The starting design is a 118-residue nanobody directed at CutA, a bacterial divalent-cation tolerance protein. All structures and outcomes described here are computed, and none has been checked by experiment.

Target sequence: MSHSTRMLFCTCGDEQEASALAHYLIEEKLAACVNIIPKVQSVYEWNGKVESDTELLLIIKTSKLKLQSLKDAIKQKHSYDSPELISFKIDDGLPEYLSWIEAQTK

Starting nanobody: QVQLVESGGGLVQPGGSLRLSCAASGFTISNHAMTWVRQAPGKGPEWIAVITPGGFEYRTDSTKGRFTISRDNAKNTLYLQMTSLKPEDTALYYCAKGMYRGFWFAYRGPGTQVTVSS

In silico complex, binder last:
């Protein structure tokens, strides 16, 4: 059976924000599950210099149906003006788990 | 032209309260995450509180809930209510627009000095 599930990566600079975003997405049925990885080294260029910082990574599981609403919610609730939020199609997985993701994001 | 102007700082005794204001022009504050930042002498900047476009608030743990961010969208003004002030809160306080990772900001104001001393 084919599923339209998505996994997204989103980074935050603050633990309280990461927790608040994760809970909000679940409560609003915009995501089925959010993993929070509390210590991610981010390396990037800013103003011509390579910078390094510690952030948190949210791994968000949702359905295609909720993808646009999820993106809109992040724009409204995230402390960054241009947050990292990128989406991947979930190619395969345990069918019961993929069905659960869709059921939780109806 | 984007402009941020802070006010309300001053000298206050420990345990006192202050309300800082940040008047914004050239943009609508409710469309952006707005942040209060402080910088003590010889220290790097420390973010204190953020209010998002959707009205969600985040506060740094170091202030132990003593500082509250708010805004008045009709006046295009950001506020920081500070209570139970301690000498450690002595710093230049400024507001900022457009936070990026690493606490980089697109725009900031010149700041208002808060000095907590006996």
């Amino acid at each position: 059976m084919s599923h339209s599930t998505r996994m997204l990566f989103c980074t935050c600079g603050d633990e309280q924000e990461a927790s608040a975003l994760a809970h909000y997405l679940i409560e609003e049925k915009l995501a089925a599950c959010v993993n929070i990885i509390p210590k991610v080294q981010s390396v990037y260029e800013w103003n011509g210099k390579v910078e390094s910082d510690t952030e948190l990574l949210l791994i968000i599981k949702t359905s295609k149906l909720k993808l646009q609403s999820l993106k809109d919610a992040i724009k409204q609730k995230h402390s960054y003006d241009s947050p990292e939020l990128i989406s991947f199609k979930i190619d395969d997985g345990l069918p019961e788990y993929l069905s659960w993701i869709e059921a939780q994001t109806k | 032209q984007v402009q941020l102007v802070e006010s309300g700082g001053g000298l206050v005794q420990p345990g006192g309260s202050l309300r800082l204001s940040c008047a914004a022009s050239g943009f609508t504050i409710s469309n952006h995450a707005m942040t209060w930042v402080r910088q003590a002498p010889g220290k790097g900047p420390e973010w204190i509180a953020v209010i998002t476009p959707g009205g969600f608030e985040y506060r740094t743990d170091s202030t132990k809930g003593r500082f509250t961010i708010s805004r008045d969208n009709a006046k295009n003004t950001l506020y920081l209510q500070m209570t139970s002030l301690k000498p450690e809160d002595t710093a230049l306080y400024y507001c900022a627009k457009g936070m990026y990772r690493g606490f980089w900001f697109a725009y900031r104001g010149p700041g208002t000095q808060v000095t907590v001393s006996s």

Numbering runs sequentially along each chain and follows no antibody scheme. The nanobody's CDR2 lies against target residues Gln76, Lys77 and Ser79, while CDR1 reaches the target's Asp81. CDR3 covers a patch of CutA where the aromatic Tyr44, Trp46 and Tyr80 sit among acidic side chains. Each step modifies the reference, meaning the best design so far.

## Step 1: position 98

Proline goes in place of Gly98, a CDR3 residue that only grazes the target's Asp81. Predicted affinity decreases, and glycine stays.

The binder's Lys97 gains a salt bridge to that aspartate, but its Arg101 and Gly102 lose contacts with target Tyr80 and Asp53, respectively. Proline's restricted backbone probably shifts the loop.

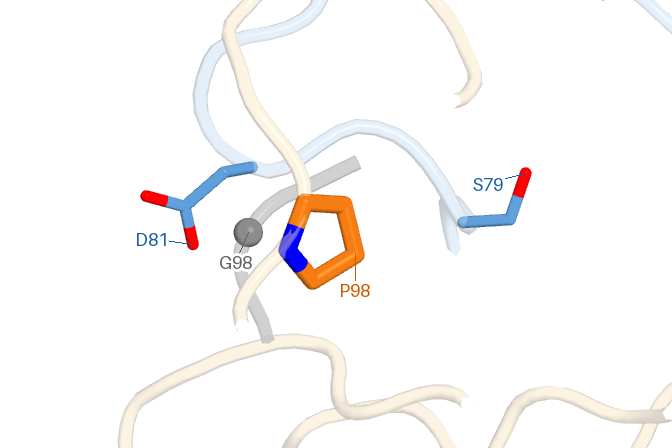
Proline (orange) in place of Gly98 (gray), with target Ser79 and Asp81 in blue. Each close-up shows one of several predicted models, with close polar atoms joined by dashes; a bond that most other predictions lack is treated as absent in the text.

## Step 2: positions 58 and 98

This step puts lysine in place of Tyr58 in CDR2 and glutamine in place of Gly98. The tyrosine rests against target Glu17 and Ser79 and hydrogen-bonds to the backbone of target Lys77, while the glycine makes little contact. The pair is computed to be strongly unfavorable and is dropped.

No reliable binding pose emerges, and the effects of the two substitutions cannot be separated.

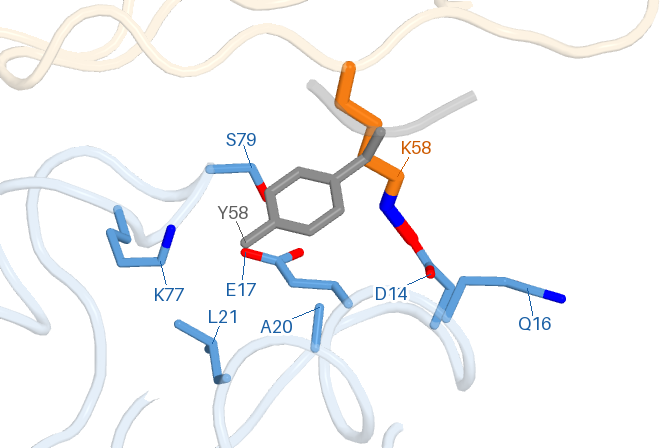
Lysine in place of Tyr58, with target residues including Glu17, Lys77 and Ser79.

## Step 3: position 104

Arginine is tried in place of Trp104, a CDR3 residue that lies against target Tyr44, Trp46 and Glu51 and hydrogen-bonds to the tyrosine. Predicted affinity increases, making this variant the reference.

Arginine keeps the hydrogen bond and the packing against Trp46 and Glu51, and adds salt bridges to target Glu51 and Asp53. Matching the charge of this acidic patch likely outweighs the loss of the large ring and of a backbone hydrogen bond from binder Gly102.

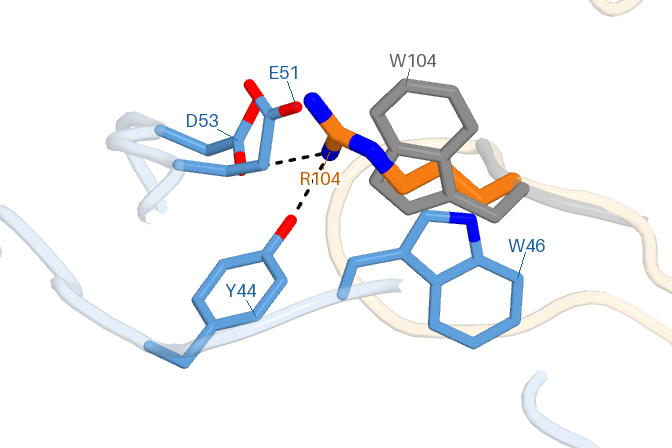
Arginine in place of Trp104, with target Tyr44, Trp46, Glu51 and Asp53.

## Step 4: position 101

Next comes serine in place of Arg101. This CDR3 arginine forms salt bridges with the target's Glu55 and Glu84, hydrogen-bonds to its Thr11 and lies against its Tyr44 and Tyr80. The substitution is expected to hurt, so arginine remains.

Serine still touches both tyrosines and hydrogen-bonds to target Asp53 and Glu55. These neutral bonds apparently cannot replace the salt bridges and reach of the longer side chain.

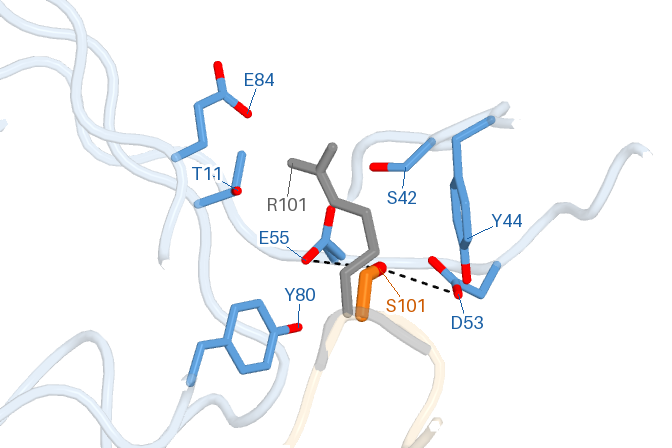
Serine in place of Arg101, with target residues including Thr11, Asp53, Glu55 and Glu84.

## Step 5: position 100

Phenylalanine goes in place of Tyr100, which contacts target Trp46, Asp81 and Ser82 from CDR3 and hydrogen-bonds to the aspartate. The change is computed to be favorable and joins Arg104 in the reference.

Without its hydroxyl, the ring gives up Asp81 and Ser82 and settles against target Tyr44 and Trp46. Aromatic packing seems to be worth more here than the polar contact, perhaps because a hydroxyl must shed water before it can bond to a partner.

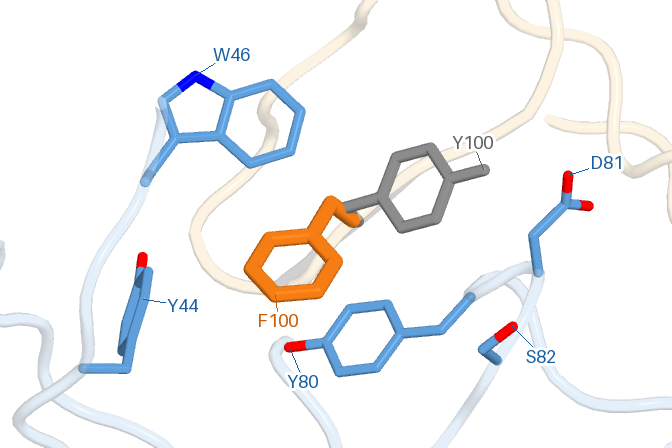
Phenylalanine in place of Tyr100, with target Tyr44, Trp46, Tyr80, Asp81 and Ser82.

## Step 6: position 106

Histidine is tested in place of Ala106, a CDR3 residue in glancing contact with target Trp46. Predicted affinity is essentially unchanged, and alanine is retained.

Histidine does lean on the tryptophan, but binder Arg101 loses its backbone hydrogen bond to target Tyr44. The gain and the loss may cancel.

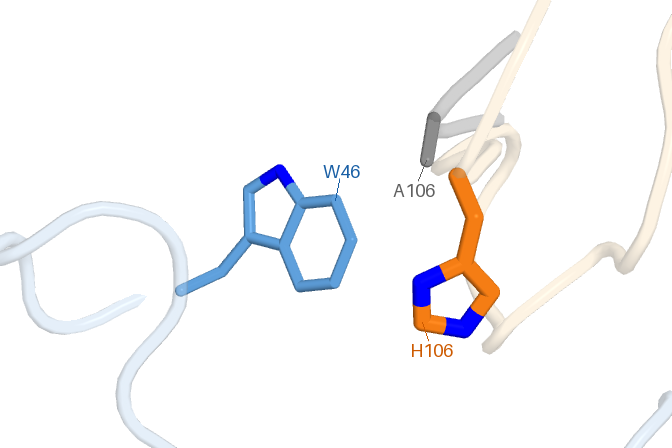
Histidine in place of Ala106, with target Trp46.

## Step 7: position 56

In CDR2, tryptophan goes in place of Phe56, whose ring rests on target Lys77. The substitution is computed to be about neutral, so the reference keeps phenylalanine.

The larger ring holds on to Lys77 and also reaches Ala20, Leu21 and Tyr24 on a target helix. The contacts do not explain why this wider coverage brings no clear benefit.

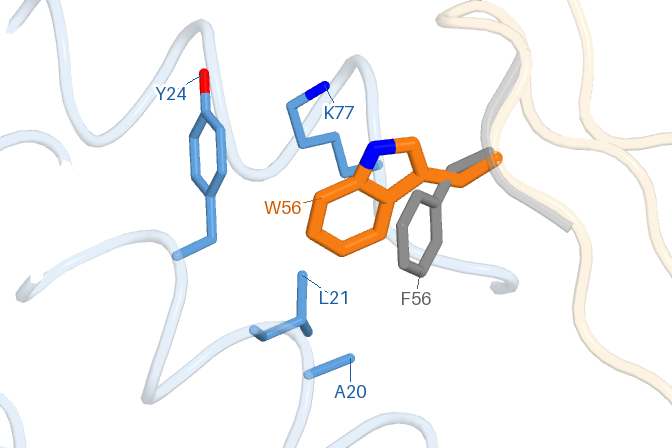
Tryptophan in place of Phe56, with target Ala20, Leu21, Tyr24 and Lys77.

## Step 8: position 58

Glutamate is introduced in place of Tyr58, the CDR2 residue that spans target Glu17, Ser79 and the Lys77 backbone. Predicted affinity decreases sharply, and tyrosine stays.

The variant cannot be placed on the target with confidence. Plausibly, losing the ring is made worse by bringing a negative charge close to Glu17.

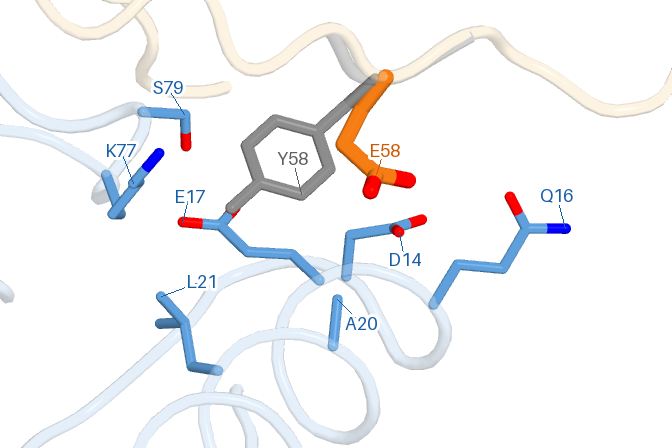
Glutamate in place of Tyr58, laid onto the earlier design's pose, with target residues including Glu17, Lys77 and Ser79.

## Step 9: position 100

This step places glutamine in place of Phe100, the CDR3 ring lying against target Tyr44 and Trp46. It is computed to be unfavorable and is not kept.

Glutamine touches Trp46 but no longer Tyr44. A flexible, polar amide is probably a poorer partner for these aromatics than a flat, nonpolar ring.

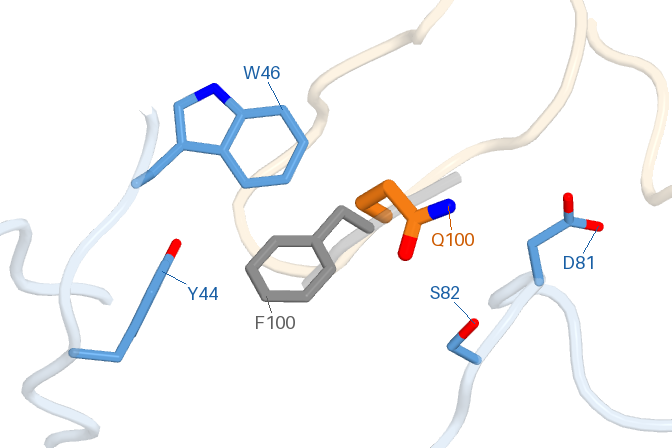
Glutamine in place of Phe100, with target Tyr44, Trp46, Asp81 and Ser82.

## Step 10: position 102

Leucine goes in place of Gly102, which brushes target Tyr44, Asp53 and Tyr80 from within CDR3. Predicted affinity decreases, leaving the reference as it was.

Leucine finds only faint contact with target Gly13 and Tyr80. Meanwhile, binder Arg101 loses its hydrogen bonds to target Thr11 and Tyr44 and its salt bridge to Glu84. Glycine's small size or backbone freedom may be what lets its neighbor sit well.

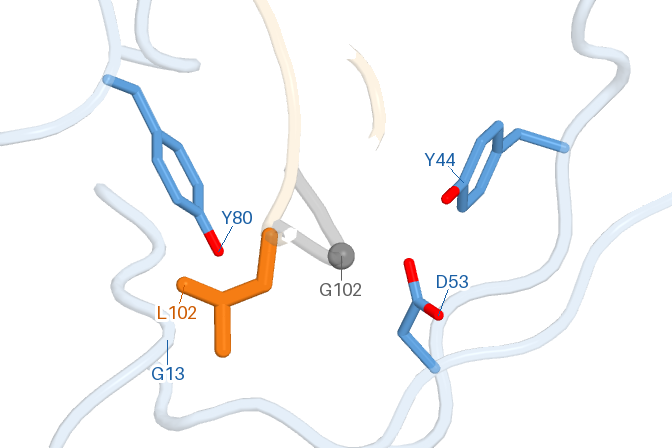
Leucine in place of Gly102, with target Gly13, Tyr44, Asp53 and Tyr80.

## Step 11: position 104

Glycine is tried in place of Arg104, the CDR3 residue that pairs with target Glu51 and Asp53 and lies along Tyr44 and Trp46. This is expected to hurt badly, and arginine is retained.

Only a trace of contact with Trp46 survives. Removing the salt bridges, hydrogen bond and packing together likely accounts for the size of the drop.

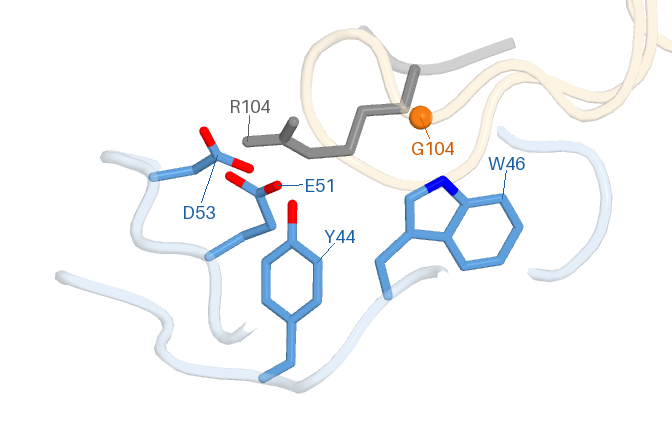
Glycine in place of Arg104, with target Tyr44, Trp46, Glu51 and Asp53.

## Step 12: position 58

CDR2 receives threonine in place of Tyr58, which touches target Glu17 and Ser79 and bonds to the Lys77 backbone. The result is a large decrease in predicted affinity, so the variant is set aside.

Threonine makes no lasting contact with the target. It carries a hydroxyl, as tyrosine does, but is presumably too short to reach the same partners.

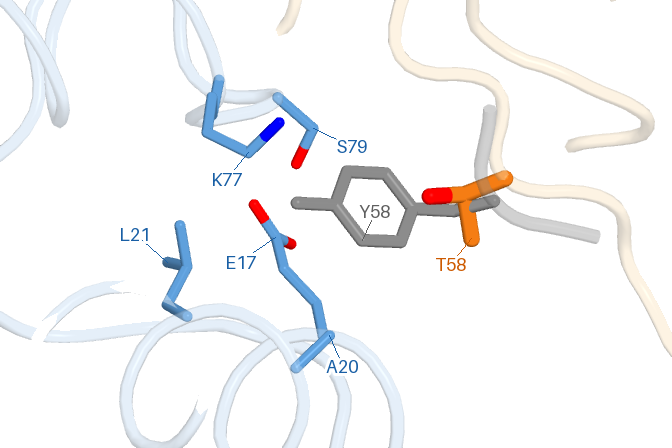
Threonine in place of Tyr58, with target Glu17, Ala20, Leu21, Lys77 and Ser79.

## Step 13: position 99

Serine goes in place of Met99 in CDR3. The methionine side chain meets target Ser79 and Tyr80, and its backbone hydrogen-bonds to that of target Asp81. The substitution is computed to be unfavorable and is not carried forward.

Serine keeps the backbone bond, adds another to target Ser82 and touches Trp46, while binder Lys97 gains a salt bridge to Asp81. However, methionine's packing is gone, and binder Arg101 loses its backbone bond to target Tyr44 and its contact with Tyr80. The loop seems to rearrange at a net cost.

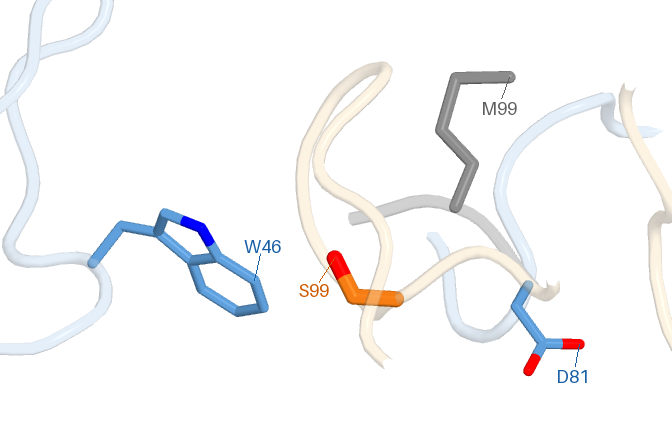
Serine in place of Met99, with the old binder laid onto the new pose beside target Trp46 and Asp81.

## Step 14: position 101

Alanine is tested in place of Arg101, which links CDR3 to target Thr11, Tyr44, Glu55, Tyr80 and Glu84. Predicted affinity decreases steeply, and arginine stays.

Alanine retains only the packing and backbone hydrogen bond with Tyr44. Serine may have cost less at this position because it could still hydrogen-bond to the acidic residues, which a methyl group cannot do.

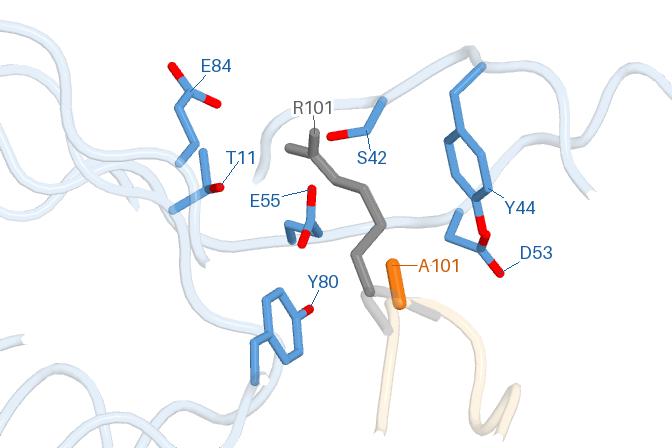
Alanine in place of Arg101, with target residues including Thr11, Tyr44, Glu55 and Glu84.

## Step 15: position 50

Threonine goes in place of Val50, a CDR2 residue that sits against target Ser79. It is expected to make little difference, and the reference keeps valine.

Threonine has nearly the same branched shape and makes the same contact. Its hydroxyl gains no hydrogen bond to the target, suggesting that shape matters more than polarity here.

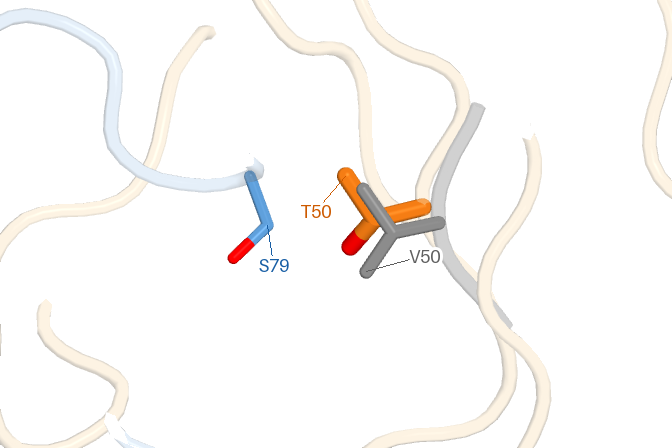
Threonine in place of Val50, with target Ser79.

## Step 16: positions 56 and 99

This step combines tryptophan in place of Phe56 with alanine in place of Met99. The CDR2 phenylalanine rests on target Lys77, while the CDR3 methionine contacts target Ser79, Tyr80 and the Asp81 backbone. Predicted affinity increases, and both substitutions enter the reference.

Tryptophan again extends to target Ala20, Leu21 and Tyr24, and alanine preserves the Tyr80 contact and the backbone bond. Nearby, binder Arg101 gains a hydrogen bond to target Ser42, binder Gly102 bonds through its backbone to Tyr80, and binder Phe103 meets Ser79.

Tryptophan alone was about neutral, so a small nonpolar residue at position 99 may let CDR3 settle more closely. Alanine has not been tested alone, however, and the gain could require both changes.

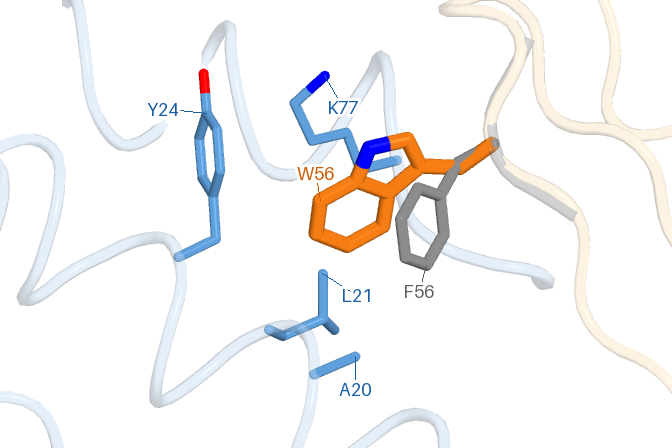
Tryptophan in place of Phe56, with target Ala20, Leu21, Tyr24 and Lys77.

## Step 17: position 58

Glutamine is tried in place of Tyr58, which still joins CDR2 to target Glu17, Ser79 and the Lys77 backbone. The change is expected to hurt, and tyrosine remains.

Glutamine holds only the Glu17 contact, and binder Phe103 also parts from Ser79. A fairly long, neutral side chain appears to do some of tyrosine's work, but it supplies neither the ring nor the bond to Lys77.

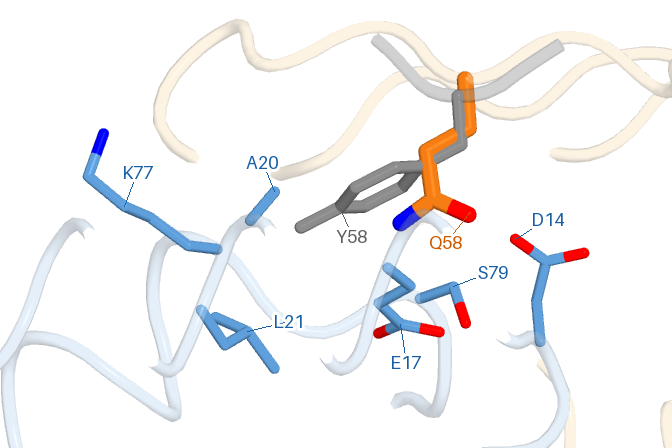
Glutamine in place of Tyr58, with target residues including Glu17, Lys77 and Ser79.

## Step 18: position 103

Lysine goes in place of Phe103, a CDR3 ring nestled against target Gly13, Ser79 and Tyr80. Computed to be highly unfavorable, the substitution is discarded.

Lysine leaves that site for target Tyr44 and Trp46 and forms a salt bridge with Glu51. Other CDR3 contacts reshuffle, and the binder's framework residues Trp47 and Asp61 lose touch with target Asp14 and Gln16. The new interactions probably cannot repay the vacated site and the shift in how the nanobody sits.

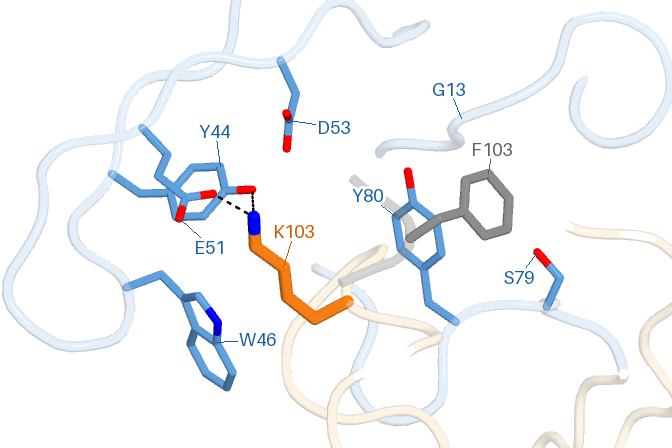
Lysine in place of Phe103, with target residues including Gly13, Tyr44, Glu51 and Tyr80.

## The resulting design

The best design overall is the reference from step 16, with tryptophan in place of Phe56, alanine in place of Met99, phenylalanine in place of Tyr100 and arginine in place of Trp104. Its predicted affinity is far above that of the start, and its interface is modelled with confidence.

Final nanobody: QVQLVESGGGLVQPGGSLRLSCAASGFTISNHAMTWVRQAPGKGPEWIAVITPGGWEYRTDSTKGRFTISRDNAKNTLYLQMTSLKPEDTALYYCAKGAFRGFRFAYRGPGTQVTVSS

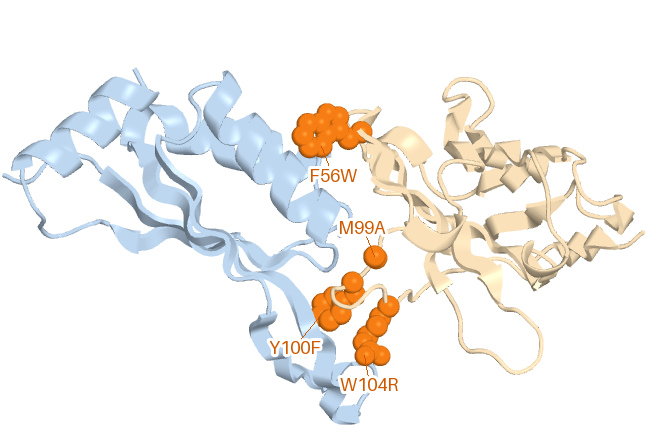
The whole final complex, with the target pale blue, the binder pale orange and the side chains that differ from the start as orange spheres.

The predictions favor a binder that meets CutA's acidic and aromatic patch with arginines at positions 101 and 104, the first paired with target Glu55 and Glu84 and the second with target Glu51 and Asp53. They favor nonpolar rings at binder position 100, against target Tyr44 and Trp46, and at position 103, against target Gly13, Ser79 and Tyr80. In CDR2, Tyr58 outperforms every replacement tried, probably because it combines packing with a hydrogen bond to the target's backbone. Tryptophan at position 56 is favored in combination with alanine at 99.

The changes to avoid, by the same predictions, are shortening either arginine, trading the rings at binder positions 58, 100 or 103 for nonaromatic polar or charged side chains, and disturbing CDR3 with proline at 98, serine at 99 or leucine at 102. On this surface, a new contact has to be weighed against what it costs the neighboring residues, especially the binder's Arg101.